# Greasy Grooves and Polar Edges: Redesigning a Minibinder for a TetR Family Regulator

The surface covered here is a run of helices on a TetR family transcriptional regulator from Marinobacterium. It is largely greasy: the target's Phe6, Phe9, Phe34, Ile38, Phe52, Phe67, Val74 and Leu78 all lie within it. Polar and charged groups are scattered among them, including Tyr42, Glu66, Lys77, Glu84, Gln113 and Arg120. Proteins of this family typically bind DNA and regulate transcription.

Target sequence: MYQQAFAGFVQRMATATSAALDVSESPDVALVNFFHAIMDIYFDEDSAVGCFVFCTTVAETGNHPEFQNALHAVIEKLDAALSEYFQNAQHANLIRAESDVQALATLTQGLLQHIAIRARAGDSKEELLKRVKSGLSAILDHHCSNSLGNCE

The binder is a 71-residue, three-helix minibinder. Its first helix makes most of the contacts, with helices 2 and 3 adding support.

Starting binder sequence: SSLSSKLVVLVLLMFILDFISELMQRGGDDSDTAKRVLKAIADALDDMDKEDDDDDSLEEILKELKDVFSS

In silico complex, binder last:
Amino acid sequence: MYQQAFAGFVQRMATATSAALDVSESPDVALVNFFHAIMDIYFDEDSAVGCFVFCTTVAETGNHPEFQNALHAVIEKLDAALSEYFQNAQHANLIRAESDVQALATLTQGLLQHIAIRARAGDSKEELLKRVKSGLSAILDHHCSNSLGNCE
Amino acid sequence: SSLSSKLVVLVLLMFILDFISELMQRGGDDSDTAKRVLKAIADALDDMDKEDDDDDSLEEILKELKDVFSS
Repeated sequence: MYQQAFAGFVQRMATATSAALDVSESPDVALVNFFHAIMDIYFDEDSAVGCFVFCTTVAETGNHPEFQNALHAVIEKLDAALSEYFQNAQHANLIRAESDVQALATLTQGLLQHIAIRARAGDSKEELLKRVKSGLSAILDHHCSNSLGNCE
Repeated sequence: SSLSSKLVVLVLLMFILDFISELMQRGGDDSDTAKRVLKAIADALDDMDKEDDDDDSLEEILKELKDVFSS
């Protein structure tokens, strides 16, 4: 039933999030681009991809340890990957040496989850872009080394 | 491509887990499908920890998920 919609979602995710988080750009630019690519997937209307985004729920699987374990593992690995990005940015002198990269990763993942929830709740892409920019500005405030005002 | 590939896979798995919760609520064949997908995800996450080639792990996850939804 949803085989082609799911396969299309998988393919679009892989294509749209190929924008790597690296240190060739400032953290505020790199992270805005990353979130924008993810949001393009949320709002893609050319296939059934939007159906998967708007049809998902998490709250009703509390009695399924296999689901809870998989969810926990994905969240932990995503935190680790975001921490690795911030650590790379710190080593490139884009983030201050004293900044807590694990905290930055946690807040960034929190913003990603928040945007996903609001997209399911029907917020527009334009509203979410404003929230992404404001949220990333708050997360990065006082952490960027090479141009303090530019990261806000 | 390893950090980028990890991030893509992890964001994709996060979205798939949201969809899996709906299948588990439906029961029956949909619940059986959800259990197979969870197993594939768990195996793929274990493979990522062993520092196998991340591109191979990504393609294996995508192939397994496509197979589950082919039935």

Every structure and outcome below was computed, not measured: plausible, but untested. In each round, substitutions were made on the parent, the best design up to that point.

## Round 1: F15E and L38F

Phe15, midway along the binder's first helix, lay against the target's Phe9 and Tyr42. Leu38, on helix 2, touched Glu66 and Phe67. Predicted affinity after F15E and L38F stood above that of the parent, so both were carried forward. Glu15 hydrogen-bonded to Tyr42 and formed a salt bridge with Arg120, while Phe38 kept its neighbors and added Ala70. Glutamate's negative charge probably suits a spot beside an arginine, though the two contributions cannot be separated.

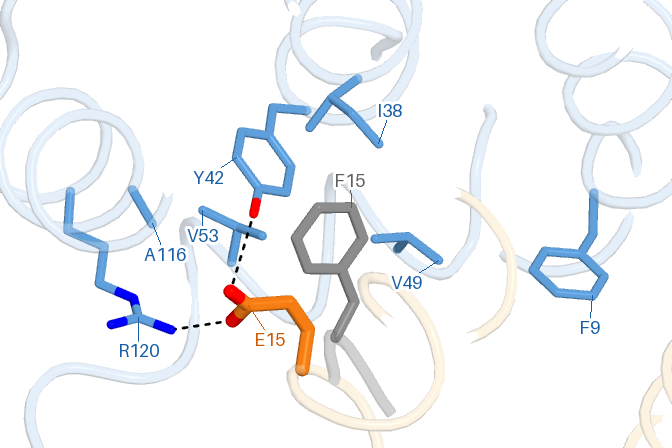
Close-up of F15E, with the old side chain in gray, the new one in orange and the target's residues, including Phe9, Tyr42 and Arg120, in blue. Throughout, dashed lines are the polar contacts of just the one model drawn; the text follows the consensus of the predictions, so the two can differ.

## Round 2: I16V and F19I

Ile16 and Phe19 sit on helix 1, where both met the target's Phe52; Phe19 also touched Tyr2. The predicted effect of I16V with F19I was strongly unfavorable for binding, and the parent stayed. The model offered no trustworthy placement for the variant, so there are no new contacts to read. Both side chains became smaller, and position 19 lost its aromatic ring, which may have left the target's aromatic residues poorly covered.

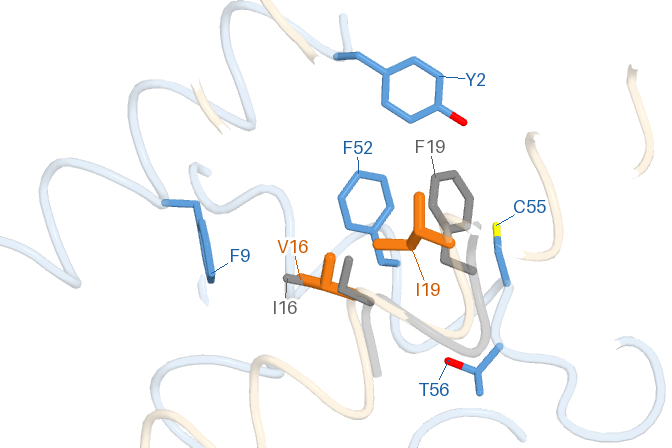
Close-up of I16V and F19I near the target's Tyr2, Phe9 and Phe52.

## Round 3: V8F and Q25R

Val8, near the start of helix 1, touched the target's Met13, Phe34 and Ile38. Gln25, at the helix's far end, made only marginal contact around Glu60, Asn63 and His64. Predicted binding by the V8F and Q25R variant surpassed that of the parent, and it became the new parent. Phe8 reached Ala16, Ala37 and Ile41 as well as the earlier three residues, whereas Arg25 stayed marginal, near Glu60. The larger ring probably filled the greasy pocket better, but the substitutions were tested only together.

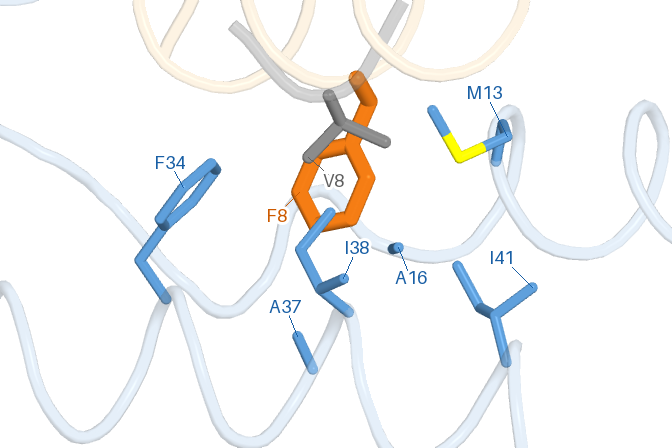
Close-up of V8F among the target's Met13, Phe34, Ala37, Ile38 and Ile41.

## Round 4: F8T and E15S

Phe8 now filled that pocket, and Glu15 hydrogen-bonded to the target's Tyr42 while also touching Val49. Introducing F8T and E15S was predicted to lower binding to the target severely, so neither was kept. Thr8 made only faint contact with Met13, Ala16, Phe34 and Ile38, and Ser15 just grazed Tyr42. Both replacements are short, and probably could not span the space their predecessors had filled.

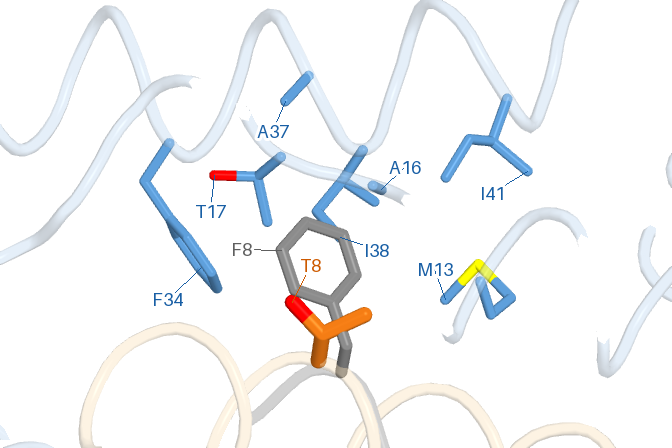
Close-up of F8T beside the target's Met13, Phe34, Ala37, Ile38 and Ile41.

## Round 5: L10I, E15G and S21A

On helix 1, Leu10 packed against the target's Val74, Lys77 and Leu78, Glu15 held Tyr42, and Ser21 touched Glu60. Against the target, the L10I, E15G and S21A variant was predicted to perform far worse than the parent, which remained in place. Ile10 lost Val74, Gly15 lost Tyr42, and Ala21 made only slight contact. Glycine has no side chain to hydrogen-bond with and tends to loosen helices, a likely part of the problem, though three changes were mixed here.

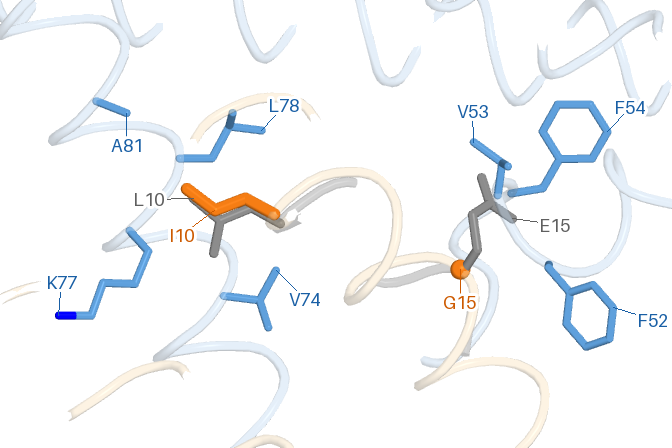
Close-up of L10I and E15G near the target's Val53, Phe54, Val74, Lys77 and Leu78.

## Round 6: V11T and L23P

Val11, in the middle of helix 1, packed on the target's Ile38; Leu23, toward its end, made slight contact with Tyr2. Binding was predicted to be greatly diminished by V11T and L23P together, and the parent was retained. Thr11 still met Ile38, while Pro23 had no lasting contact with the target. Proline commonly disrupts helices, which may have mattered more than the little contact lost at position 23.

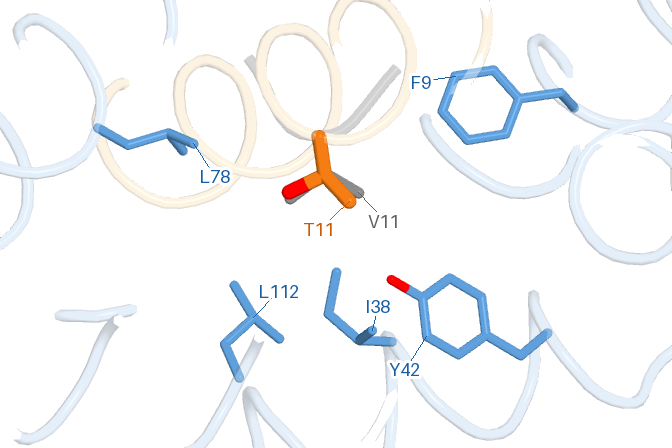
Close-up of V11T near the target's Phe9, Ile38, Tyr42 and Leu78.

## Round 7: F8Q, L45K and L62Q

This set spanned all three helices: Phe8 in its pocket, Leu45 on helix 2 against the target's Ala70, Val74 and Lys77, and Leu62 on helix 3 against Ala14. Predicted affinity after F8Q, L45K and L62Q stood far below that of the parent, so none was adopted. No reliable pose emerged. Each substitution put a polar or charged group where a greasy one had been, a likely penalty on so nonpolar a surface.

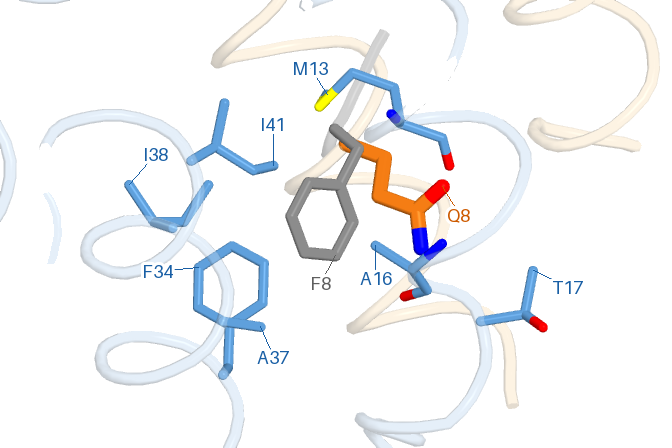
Close-up of F8Q, laid onto the earlier design's pose, near the target's Met13, Phe34, Ala37 and Ile38.

## Round 8: F8W and V11A

Phe8 and Val11 are neighbors on helix 1, one turn apart, and both touched the target's Ile38. The predicted effect of F8W with V11A was strongly unfavorable for binding, leaving the parent unchanged. Again the model settled on no dependable arrangement. Tryptophan is bulkier than phenylalanine and may have overfilled the pocket, but the simultaneous shrinkage at position 11 keeps this uncertain.

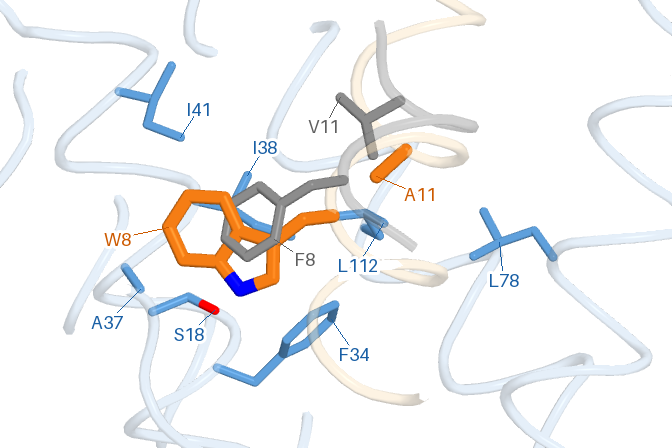
Close-up of F8W and V11A near the target's Phe34, Ala37, Ile38 and Ile41.

## Round 9: L10I, M14I and K66R

Leu10 lay on the target's Val74, Lys77 and Leu78. Met14, one turn later, reached Phe54, Val74, Leu78 and Gln113, and Lys66 on helix 3 touched Val10. Predicted binding by the L10I, M14I and K66R variant trailed that of the parent by a wide margin, and the substitutions were dropped. With no confident placement, the contacts cannot explain why such conservative swaps fared so poorly.

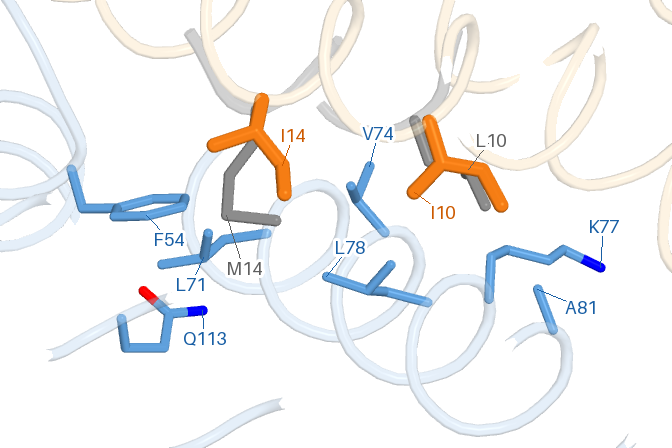
Close-up of L10I and M14I near the target's Phe54, Val74, Lys77, Leu78 and Gln113.

## Round 10: L3D and E15P

Leu3, at the start of helix 1, packed on the target's Ala81, Glu84 and Tyr85, while Glu15 kept its hydrogen bond to Tyr42. Introducing L3D and E15P was predicted to lower binding to the target drastically, so the parent held. Asp3 sat close to Glu84, and Pro15 moved to Phe9, giving up Tyr42. Two negative charges near each other probably repel, although the proline in mid-helix is an equally plausible culprit.

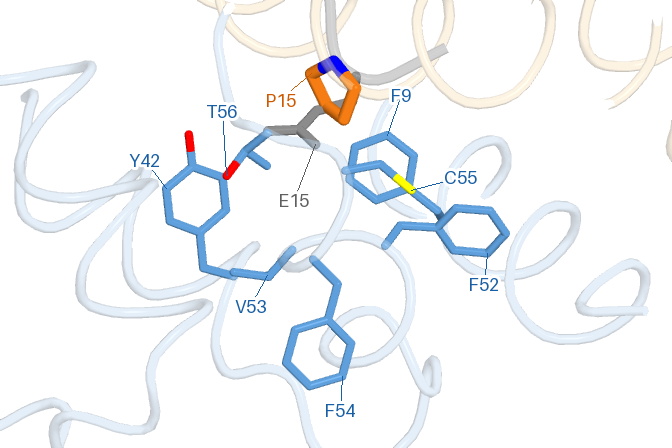
Close-up of E15P near the target's Phe9, Tyr42, Phe52 and Val53.

## Round 11: F8I and E15R

Phe8 still had its six greasy neighbors on the target, and Glu15 its place at Tyr42 and Val49. Against the target, the F8I and E15R variant was predicted to perform worse than the parent, though not drastically so; it was not carried forward. Ile8 kept only Met13 and Phe34. Arg15 touched Phe9 and hydrogen-bonded to Gln113. The smaller side chain at position 8 probably left part of the pocket empty.

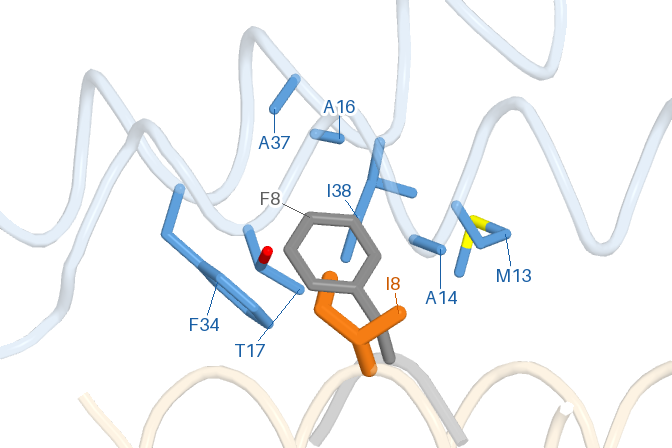
Close-up of F8I near the target's Met13, Ala16, Phe34, Ala37 and Ile38.

## Round 12: F8L and L10R

Both residues face the target from the first half of helix 1, Phe8 in its pocket and Leu10 on Val74, Lys77 and Leu78. Binding was predicted to be greatly diminished by F8L and L10R, and the parent stayed. No credible pose was found. Arg10 would bring a positive charge toward the target's Lys77, a likely source of repulsion, but the share due to Leu8 is unknown.

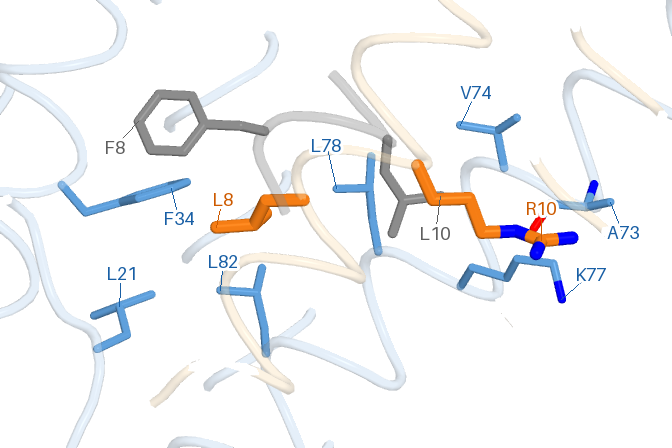
Close-up of F8L and L10R, laid onto the earlier design's pose, near the target's Phe34, Val74, Lys77 and Leu78.

## Round 13: M14F and L62M

Met14 touched the target's Phe54, Val74, Leu78 and Gln113 from helix 1; Leu62 met Ala14 from helix 3. Predicted affinity after M14F and L62M stood below that of the parent, which was kept. Phe14 touched just Leu71 and Gln113, while Met62 held Ala14 and added Met13. A rigid ring may adapt less well than methionine's flexible chain to several neighbors at once.

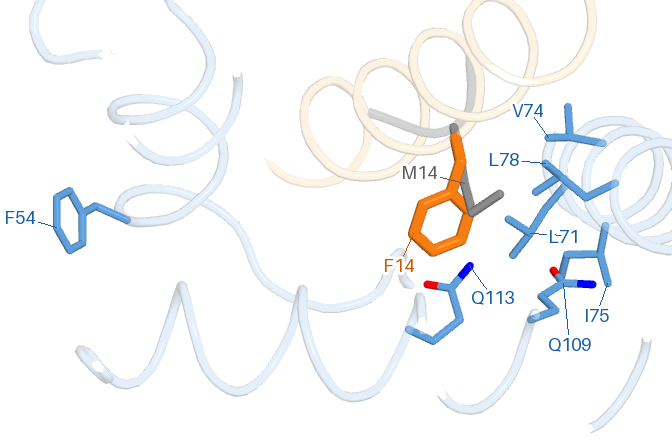
Close-up of M14F near the target's Phe54, Leu71, Val74, Leu78 and Gln113.

## Round 14: D18Y and L45W

Asp18, on helix 1, hydrogen-bonded to the target's Thr57 and to the backbone of Val53; Leu45, on helix 2, packed on Ala70, Val74 and Lys77. The predicted effect of D18Y with L45W was strongly unfavorable for binding, and neither advanced. Tyr18 packed on Thr56, Ala59 and Leu71 without those hydrogen bonds, Trp45 kept Lys77 and gained Ala73, and the whole binder shifted. Two bulkier side chains may have forced that movement.

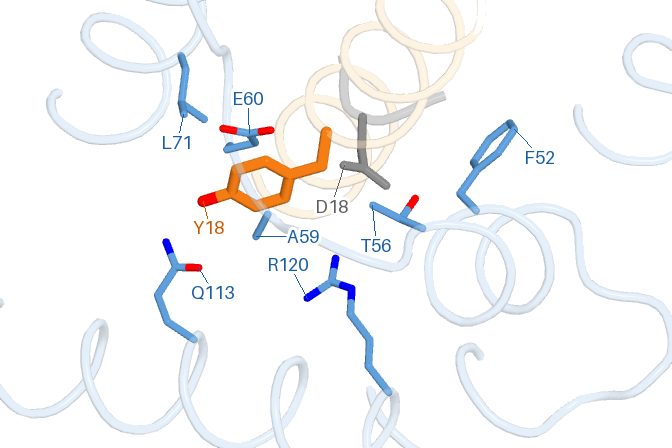
Close-up of D18Y near the target's Phe52, Thr56, Ala59, Leu71 and Gln113.

## Round 15: I16V, D18M and F19M

Here three nearby helix 1 residues changed: Ile16, which touched the target's Phe6; Asp18, with its hydrogen bonds; and Phe19, set against Tyr2, Phe6 and Phe52. Predicted binding by the I16V, D18M and F19M variant trailed far behind that of the parent, which survived again. Val16 kept Phe6, Met18 found only Val58, and Met19 lost Phe52. Methionine cannot replace aspartate's charge and hydrogen bonds, a probable contributor.

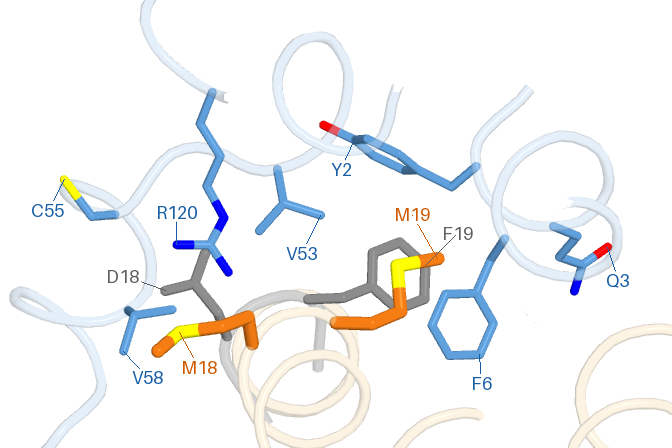
Close-up of D18M and F19M near the target's Tyr2, Phe6, Val53 and Val58.

## Round 16: F8A and L62A

Phe8 occupied the pocket around the target's Phe34 and Ile38, and Leu62 on helix 3 rested on Ala14. Introducing F8A and L62A was predicted to lower binding to the target severely, so both were set aside. The model gave no convincing pose. Alanine is much smaller than either original residue, and the loss of greasy surface is the likely reason.

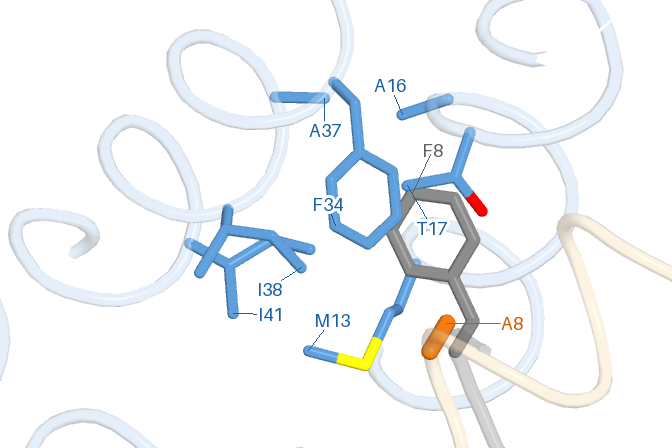
Close-up of F8A near the target's Met13, Phe34, Ala37, Ile38 and Ile41.

## Round 17: I16T, D18R and K66A

Ile16 packed on the target's Phe6, Asp18 hydrogen-bonded to Thr57 and to the backbone of Val53, and Lys66 lay on Val10. Against the target, the I16T, D18R and K66A variant was predicted to perform better than the parent, and it replaced it. Thr16 met Phe52, Ala66 met Phe6, and Arg18 touched Ala59 and hydrogen-bonded to Gln113, despite sitting near the like-charged Arg120. Met14 lost several contacts, so the contact changes do not clearly explain the gain.

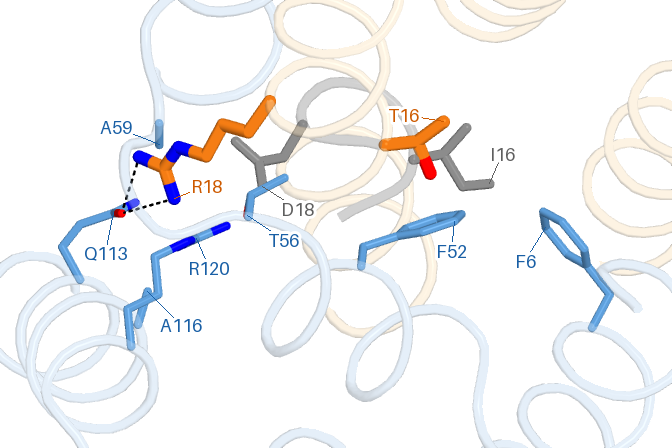
Close-up of I16T and D18R near the target's Phe6, Phe52, Ala59, Gln113 and Arg120.

## The best design

The Round 17 variant finished as the overall best, predicted to bind far better than the starting design. It carries F15E, L38F, V8F, Q25R, I16T, D18R and K66A.

Final binder sequence: SSLSSKLFVLVLLMETLRFISELMRRGGDDSDTAKRVFKAIADALDDMDKEDDDDDSLEEILKELADVFSS

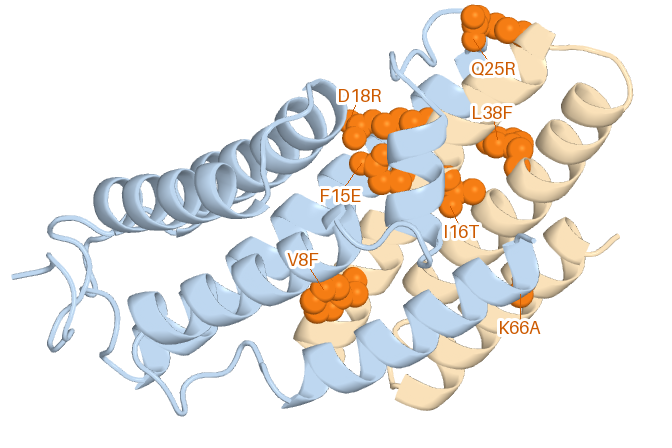
The whole final complex, with the target in pale blue, the binder in pale orange and the side chains that differ from the start as orange spheres.

## What this target wants from a binder

The predictions favor a greasy first helix with a few well-placed polar groups. Position 8 is the clearest case: phenylalanine fits the pocket around the target's Phe34 and Ile38, and every variant replacing it fared worse, whether the newcomer was smaller, polar or bulkier. Each came with a partner, so the size of its own effect is unknown.

Position 15 favors glutamate, close to the target's Tyr42 and Arg120; serine, glycine, proline and arginine all appeared in weaker variants. Leucines at 3, 10, 45 and 62, methionine at 14 and phenylalanine at 19 are also best left alone, on similarly combined evidence. Near the target's Glu84, avoid adding negative charge; near Lys77, avoid positive charge. Proline within helix 1 looks risky.

Position 18 seems to favor a side chain that can hydrogen-bond: aspartate and arginine both served, while tyrosine and methionine appeared in losing sets. Threonine at 16 and alanine at 66 are acceptable alongside Arg18, but their separate value remains open.